The target was a bacterial anti-sigma factor antagonist.

Target sequence: MQVQLEAYGHWQVIRVSGQIDSKTVGELRDFIDTELKPSQPVALELTDVPFMSSAGLRTLLTLQRKTQDMGVDLVLIGVADDIADTMKVTGFYQFFTVYDSLQAIPGA

Starting antibody Fv, with its heavy chain (HC) and light chain (LC) each numbered sequentially: VH: QITLKESGPTLVKPTQTLTLTCTVSGFSLTSYVVHWIRQPPGKALEWLGVITAQDYKLYNAAFMSRLTITKDNSKNQVVLTMNNMDPVDTATYYCARLLEPGDAFDYWGQGTLVTVSS VL: DIQMTQSPSSLSASVGDRVTITCKASQDIDYLLAWYQQKPGKAPKLLIYDASKRATGVPDRFSGSGYGTDFTFTISSLQPEDIATYFCQQYFTAYYTFGQGTKLEIK

Structure prediction before any mutation:
Amino acid sequence: MQVQLEAYGHWQVIRVSGQIDSKTVGELRDFIDTELKPSQPVALELTDVPFMSSAGLRTLLTLQRKTQDMGVDLVLIGVADDIADTMKVTGFYQFFTVYDSLQAIPGA
Amino acid sequence: QITLKESGPTLVKPTQTLTLTCTVSGFSLTSYVVHWIRQPPGKALEWLGVITAQDYKLYNAAFMSRLTITKDNSKNQVVLTMNNMDPVDTATYYCARLLEPGDAFDYWGQGTLVTVSS
Amino acid sequence: DIQMTQSPSSLSASVGDRVTITCKASQDIDYLLAWYQQKPGKAPKLLIYDASKRATGVPDRFSGSGYGTDFTFTISSLQPEDIATYFCQQYFTAYYTFGQGTKLEIK
Repeated sequence: MQVQLEAYGHWQVIRVSGQIDSKTVGELRDFIDTELKPSQPVALELTDVPFMSSAGLRTLLTLQRKTQDMGVDLVLIGVADDIADTMKVTGFYQFFTVYDSLQAIPGA
Repeated sequence: QITLKESGPTLVKPTQTLTLTCTVSGFSLTSYVVHWIRQPPGKALEWLGVITAQDYKLYNAAFMSRLTITKDNSKNQVVLTMNNMDPVDTATYYCARLLEPGDAFDYWGQGTLVTVSS
Repeated sequence: DIQMTQSPSSLSASVGDRVTITCKASQDIDYLLAWYQQKPGKAPKLLIYDASKRATGVPDRFSGSGYGTDFTFTISSLQPEDIATYFCQQYFTAYYTFGQGTKLEIK
């Protein structure tokens, strides 16, 4: 898994490449906890993520709820169709805000 | 209290179409996903497919040519339709729900045995 | 598809015995494995999820362990009511697959 921090307006953009599972999602969580400003919104750019396991998705949901409790938005960008389908089948999709691109974020 | 119950015919002739209804209570089909799973006598469970809260459908490749799953959110019903039934399709048919997203199946219907014979 | 292979296919044991059943996945599934108990004519009952966590209300004599491809289910002291078929299930992917089951009988 590779993780890069970018900016898009006031959004902190985390560009992720590689699969998100129990072995890799901890790297993403640690990056968010150490490298990001806690009061600014976060966008996960997932265009280069080919697979997510349920274990990876559970951790992302926990992270999304943590940011929501802090009053900070967390959104997902560029989720591949087959991953979105997996999220729907496993019951995760409804808990995330998903956009096709950074430009699709309202008011960005 | 969360419940699921399968209903429909228990005897079907070869080539006929099977229609089973899963009636749910204690949760909304707009929020939770119901799966269909079957078990041939003395054999492993087989996952058949699902219709999601967003009306997306995913089917096991082995059955997708003759399988359709639909739902009616207002009636709390998920309907399995399987065409061209064969004696090898004799099985107990279950509907089931995950406990939470990405978890294992913790809520099962009682199951209904469907026998396919002349 | 991820193949789940159980061993043994059947076994007989006495009340009080320690019983062990194994499940092998055809690929790495992390800890995303469940164990079910199924009594004749009944729906499956979830006993263990995430390889090692007991579901609510499941007695302490039931336990699970494993990670990756090799998983073990244990009954520490067999009781008469434990007569059933036990099977594993992977949920690493949305294409769920199940082990063929292990039929447990009391001598």

All structures and binding outcomes here were predicted by computer, and none came from an experiment.

Trial 1 combined HC Y56K with LC D30Y+A94L. HC Tyr56 had rested against target Asp85 and Lys88, hydrogen bonding to the former. LC Asp30 had hydrogen bonded to target Ser22, and LC Ala94 had touched target Val89. The set was predicted to be severely damaging. No reliable binding pose emerged, so the cause was unclear, though losing an aromatic ring while enlarging both LC side chains may have spoiled the fit.

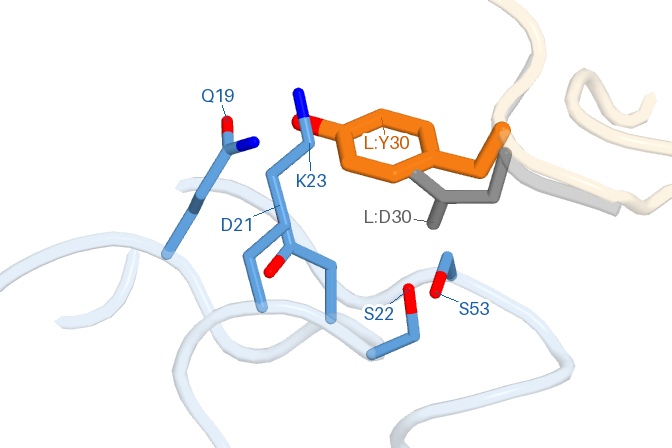
LC D30Y near target Asp21, Ser22 and Lys23, with the old side chain in gray, the new one in orange and target residues in blue. Each close-up shows one of several predicted models, with close polar atoms joined by dashes; the description keeps to bonds found in a majority of the models.

Trial 2 made HC S31A and LC Y31F+L32H. The backbone of HC Ser31 had hydrogen bonded to target Gln94, while LC Tyr31 and Leu32 had leaned on target Ala55 and Ser54, respectively. By the model, this variant was far less likely to bind. It could not be placed with confidence, and no single substitution could be blamed.

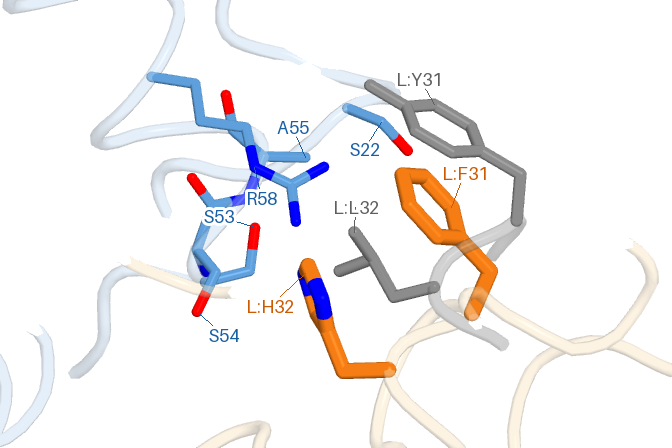
LC Y31F+L32H beside target Ser54, Ala55 and Arg58.

Trial 3 introduced HC L58N and LC D30E+F92N. HC Leu58 had touched target Val89, LC Asp30 had bonded to target Ser22, and LC Phe92 in CDR-L3 had lain against target Phe51 and Ser53. The combination was expected to enhance affinity and became the current lead.

HC Asn58 still touched target Val89, and LC Asn92 hydrogen bonded through its backbone to target Ser54. LC Glu30 bonded to target Ser53 and to both the side chain and backbone of Ser22, so its longer reach may have outweighed sitting near the like charge of target Asp21. Elsewhere, HC Gln54 engaged target Gln94 and HC Glu100 paired with target Arg65, while HC Val50 and Tyr56 lost touch with target Val89 and Asp85, respectively. The credit belonged to the set as a whole.

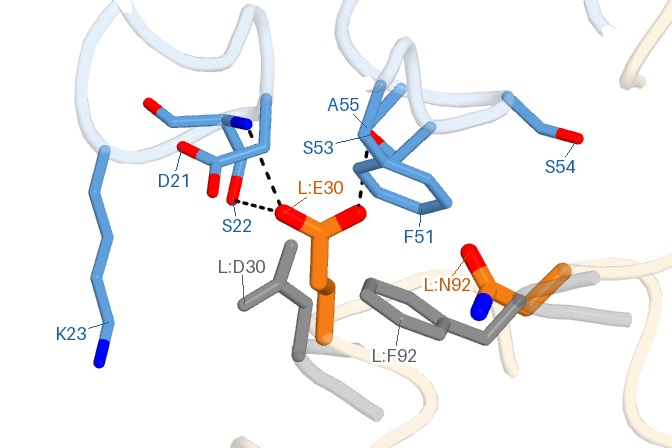
LC D30E+F92N with target Asp21, Ser22, Phe51, Ser53 and Ser54.

Trial 4 changed CDR-H3 with HC P101N+G102N. HC Pro101 had nestled against target Leu61, Gly91, Phe92 and Phe95, and the backbone of HC Gly102 had hydrogen bonded to target Arg58. The pair was expected to reduce affinity sharply. Both asparagines only grazed the target, and new hydrogen bonds to target Ser54 elsewhere did not compensate. Polar amides were probably a poor match for this largely hydrophobic patch.

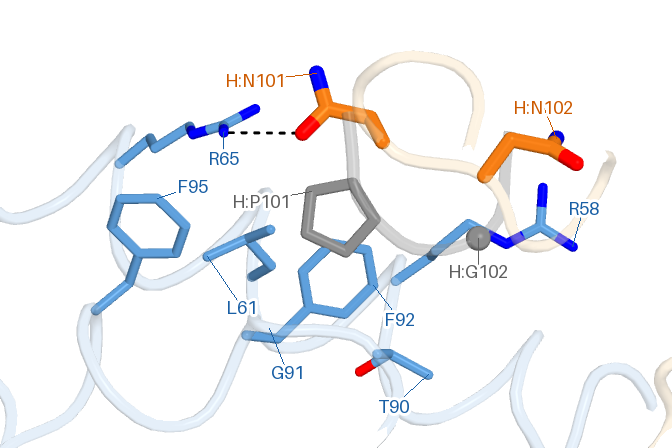
HC P101N+G102N with target Arg58, Leu61, Phe92 and Phe95.

Trial 5 paired HC E100A with LC Y91D. HC Glu100 had formed a salt bridge with target Arg65, whereas LC Tyr91 had only brushed target Ser54 and Arg58. The model judged binding much less likely and found no convincing pose. An acid in place of the LC aromatic ring might have unsettled the antibody's own loops, but the two effects could not be separated.

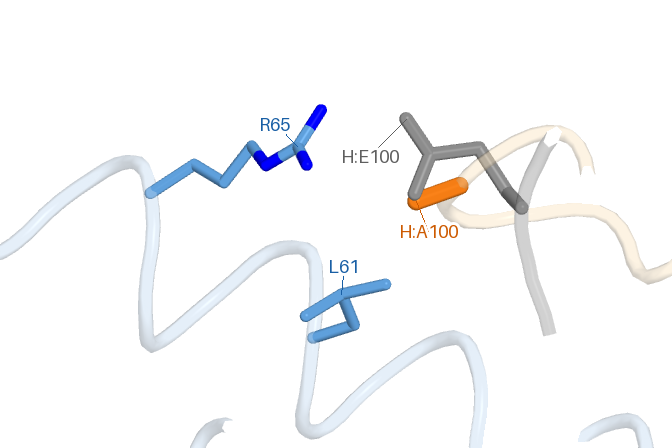
HC E100A near target Leu61 and Arg65.

Trial 6 tested LC E30D+Y31F+N92F, which included two returns to the starting sequence. LC Glu30 had bonded to target Ser22 and Ser53, LC Tyr31 had contacted target Ser22 and Ala55, and LC Asn92 had bonded to target Ser54. Together they were predicted to be highly damaging. The pose was uncertain, although undoing the polar contacts around these target serines was a plausible cause.

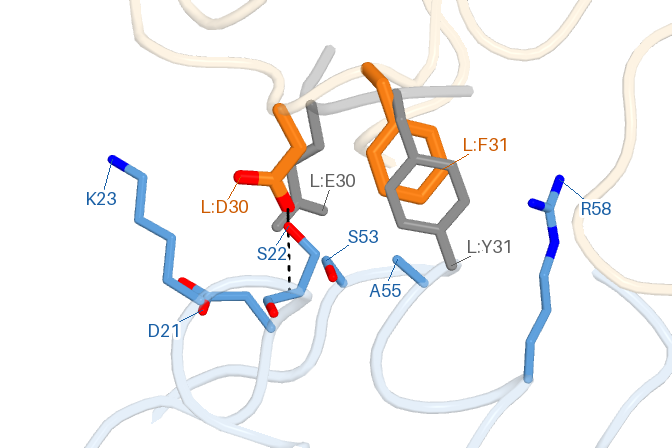
LC E30D+Y31F alongside target Ser22, Ser53 and Ala55.

Trial 7 brought together HC G102Q and LC D50G+N92L. Target Arg58 had been held by the backbone of HC Gly102 and a salt bridge from LC Asp50, and target Ser54 by the backbone of LC Asn92. Affinity was expected to drop steeply. With no dependable pose, the reason remained a guess, but removing an acidic partner of the arginine while adding bulk beside it could have been costly.

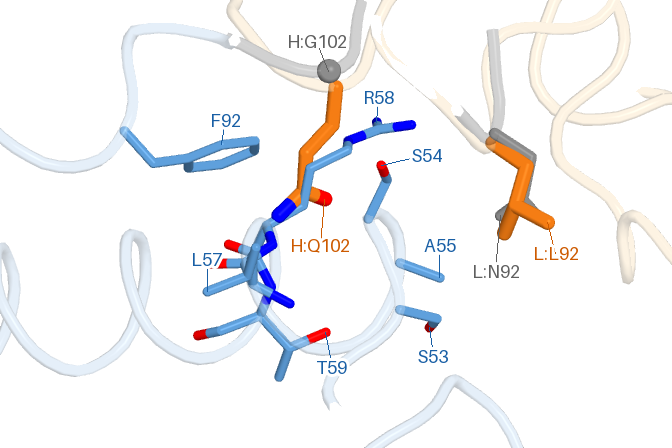
HC G102Q and LC N92L around target Ser54, Ala55 and Arg58.

Trial 8 made HC Q54L+E100G. HC Gln54 in CDR-H2 had lain against target Gln94 and hydrogen bonded to its backbone, while HC Glu100 had paired with target Arg65. The change was predicted to be advantageous, and this variant took over as the current lead.

HC Leu54 stayed against target Gln94 without the hydrogen bond, HC Gly100 made no lasting contact, and LC Asp28 recovered a salt bridge to target Lys23 seen in the starting design. The lost polar contacts were apparently dispensable, perhaps because exposed polar groups can be satisfied nearly as well by water. Either substitution could have supplied the gain.

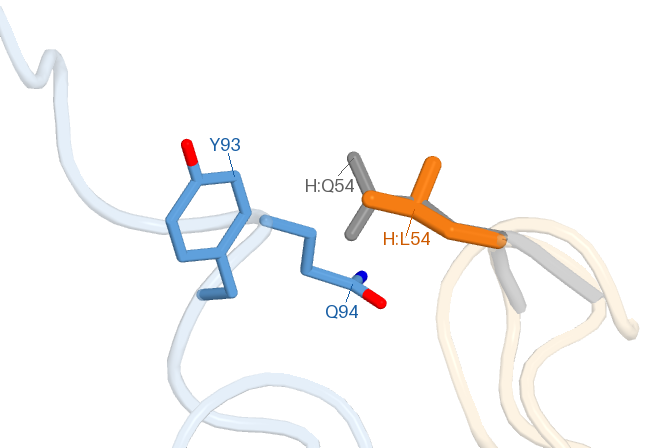
HC Q54L next to target Tyr93 and Gln94.

Trial 9 joined HC L54F to LC D28P. HC Leu54 had touched target Gln94, and LC Asp28 had formed the salt bridge to target Lys23. The result was far less likely to bind, by the model. HC Phe54 kept its contact, but LC Pro28 had no stable partner. The lost charge pair or proline's constraint on CDR-L1 may have been responsible, though the larger HC ring could not be cleared.

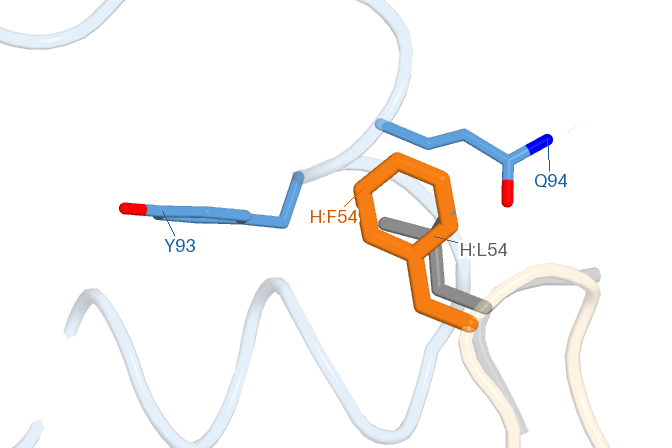
HC L54F with target Tyr93 and Gln94.

Trial 10 was LC K53T, at a CDR-L2 lysine that had made no persistent contact with the target. It was predicted to be tolerated, with essentially no change, and the current lead was kept. The threonine also stayed clear of the target, which probably explained the indifference, although LC Asn92 picked up a hydrogen bond to the backbone of target Ser54.

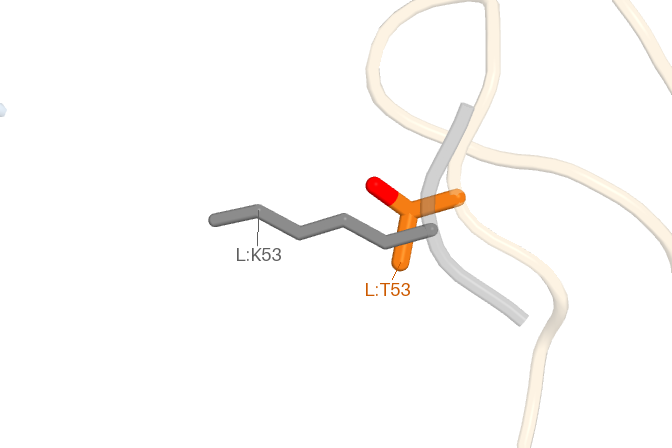
LC K53T, with no target residue near enough to be shown.

Trial 11 tested LC N92F alone, replacing the asparagine whose backbone had bonded to target Ser54. This was expected to reduce affinity. The phenylalanine lost that bond and only skimmed target Phe51, Ser53 and Ser54. Since the bond came from the main chain, the smaller, polar side chain may have helped by letting the loop settle closer.

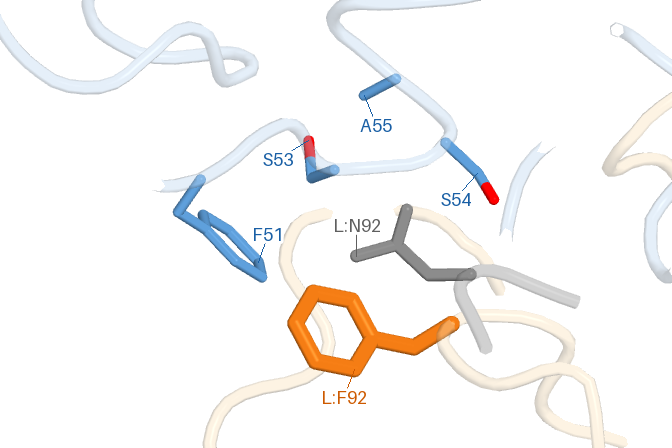
LC N92F facing target Phe51, Ser53 and Ser54.

Trial 12 combined HC L54G with LC N92Y, where the leucine had rested on target Gln94 and the asparagine had bonded to target Ser54. The model rated the pair as strongly damaging. HC Gly54 made a backbone hydrogen bond to target Gln94 in place of side-chain packing, and LC Tyr92 hardly engaged. The tyrosine's resemblance to phenylalanine suggested that rings suited this LC position poorly, though the glycine may have added to the loss.

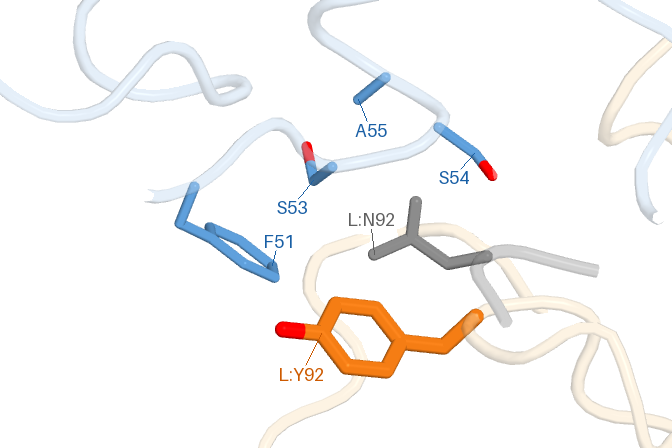
LC N92Y beside target Phe51, Ser53 and Ser54.

Trial 13 applied HC Y56E+G102Q and LC E30S. HC Tyr56 had pressed on target Lys88, HC Gly102 had bonded to target Arg58, and LC Glu30 to target Ser22 and Ser53. Binding became much less likely in the model. HC Gln102 kept its backbone bond and added contacts with target Ser54, Thr90 and Phe92, but HC Glu56 and LC Ser30 scarcely reached the surface. The antibody also shifted, taking LC Tyr31 off target Ala55 and LC Tyr67 off target Ser22 and Lys23. The local gains seemed too small to repay a loosened LC grip.

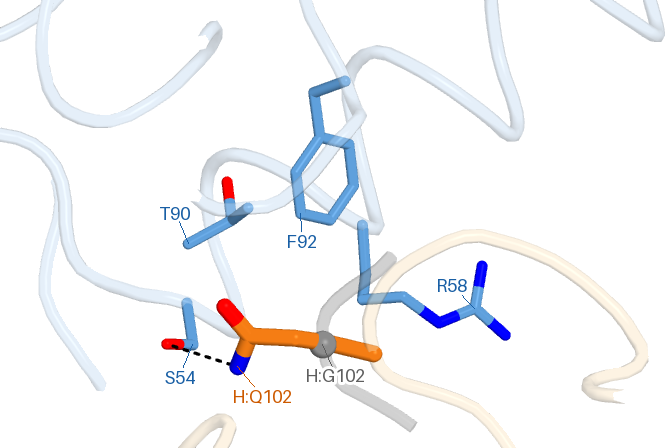
HC G102Q among target Ser54, Arg58, Thr90 and Phe92.

Trial 14 made HC P101T, at the proline that had sat against target Leu61, Gly91, Phe92 and Phe95. This one substitution was expected to reduce affinity greatly. No trustworthy pose remained. Threonine is more polar and lacks the ring that restrains proline's backbone, so both packing and loop shape may have suffered.

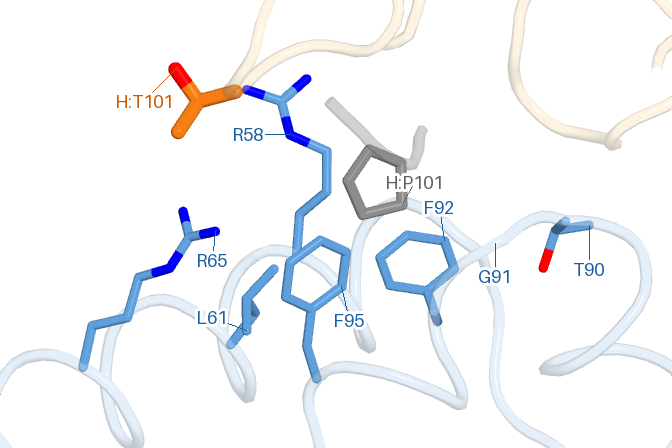
HC P101T with target Leu61, Gly91, Phe92 and Phe95.

Trial 15 introduced LC E30Y+L32E+N92Y. LC Glu30 had bonded to target Ser22 and Ser53, LC Leu32 had lain across target Ser54, Ala55 and Arg58, and LC Asn92 had bonded to target Ser54. The trio was predicted to be very damaging. The model could not settle on a pose, possibly because bulky rings had replaced hydrogen-bonding residues and a charge had replaced a hydrophobic contact.

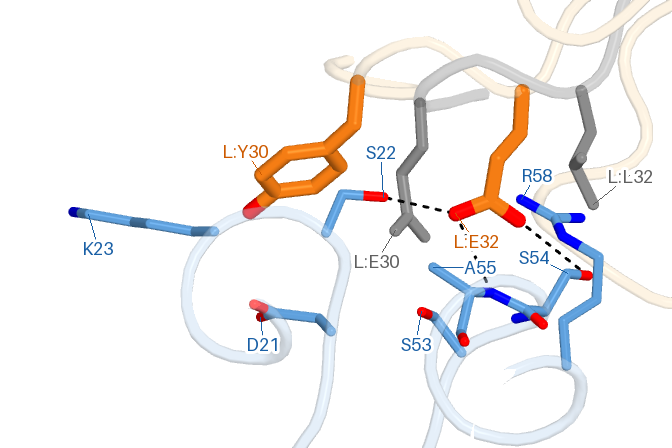
LC E30Y+L32E near target Ser22, Ser54, Ala55 and Arg58.

Trial 16 tested HC P101L, again at the proline facing target Leu61, Gly91, Phe92 and Phe95. By the model, the variant was far less likely to bind. Leucine touched all the same residues, HC Thr52 gained contact with target Gly91, and LC Asp28 lost its salt bridge to target Lys23. The local contacts did not explain so large a loss, which suggested that proline's shape or rigidity mattered beyond its hydrophobicity.

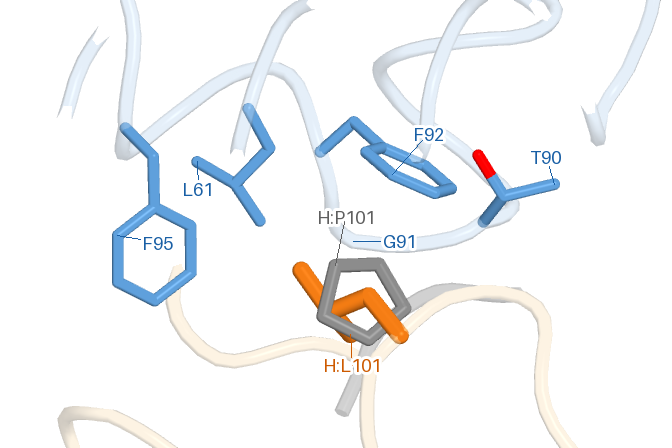
HC P101L with target Leu61, Gly91, Phe92 and Phe95.

Trial 17 made HC V33S in CDR-H1, where the valine had lacked any consistent target contact. The substitution was predicted to be advantageous and was carried into the current lead. The serine did not engage the target either, though LC Asn92 gained a hydrogen bond to the backbone of target Ser54. That bond had also appeared in trial 10 without benefit, so the contacts left this gain unexplained.

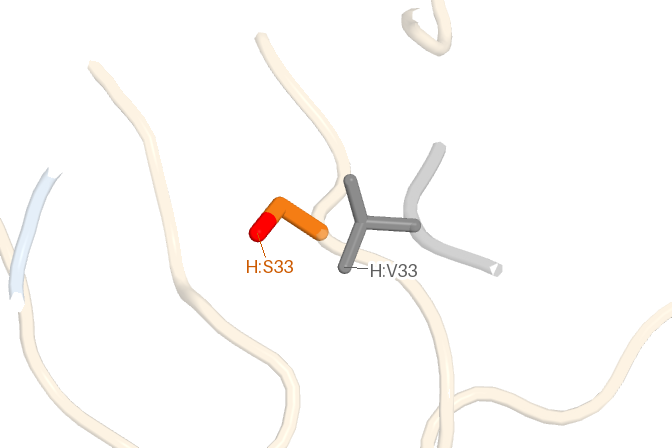
HC V33S, with no target residue close enough to be drawn.

This variant was the best overall. It carried HC V33S+Q54L+L58N+E100G and LC D30E+F92N, had a confidently modelled interface, and was predicted to be far more likely to bind than the starting antibody.

Final sequence: VH: QITLKESGPTLVKPTQTLTLTCTVSGFSLTSYSVHWIRQPPGKALEWLGVITALDYKNYNAAFMSRLTITKDNSKNQVVLTMNNMDPVDTATYYCARLLGPGDAFDYWGQGTLVTVSS VL: DIQMTQSPSSLSASVGDRVTITCKASQDIEYLLAWYQQKPGKAPKLLIYDASKRATGVPDRFSGSGYGTDFTFTISSLQPEDIATYFCQQYNTAYYTFGQGTKLEIK

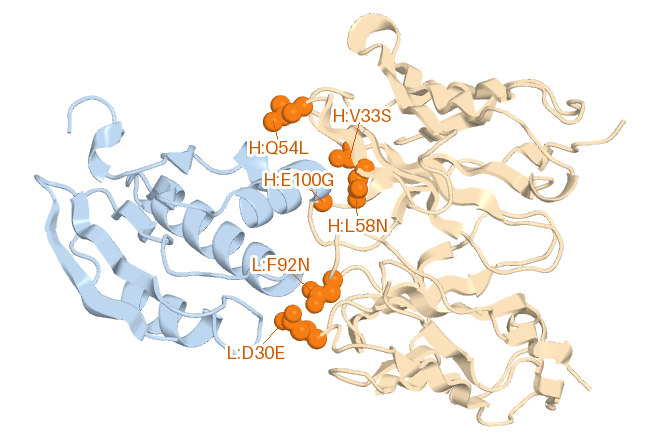
The whole final complex, with the target in pale blue, the antibody in pale orange and side chains that differ from the start as orange spheres.

For this target, the predictions favored a proline at HC 101 against target Gly91, Phe92 and Phe95, with neither threonine nor leucine able to stand in. Beside it, the best design kept HC Gly102 for a backbone bond to target Arg58, and the acids HC Asp103 and LC Asp50 to pair with that arginine. CDR-H2 covered target Lys88, Val89 and Gln94 with the uncharged HC Thr52, Leu54, Tyr56 and Asn58. Serine was preferred to valine at HC 33, and a salt bridge to target Arg65 was unnecessary.

On the LC side, the predictions favored a polar fit around target Ser22, Ser53 and Ser54, with a long acidic side chain at LC 30 and a small amide at LC 92. LC Tyr31 and Leu32 supplied packing, and LC Asp28 paired with target Lys23. Of these LC preferences, only the asparagine was tested alone. The clearest things to avoid were replacing HC Pro101 and putting an aromatic ring at LC 92. Enlarging HC Gly102 or removing the acids at LC 28, 30 and 50 also looked risky, though that evidence came only from combined substitutions.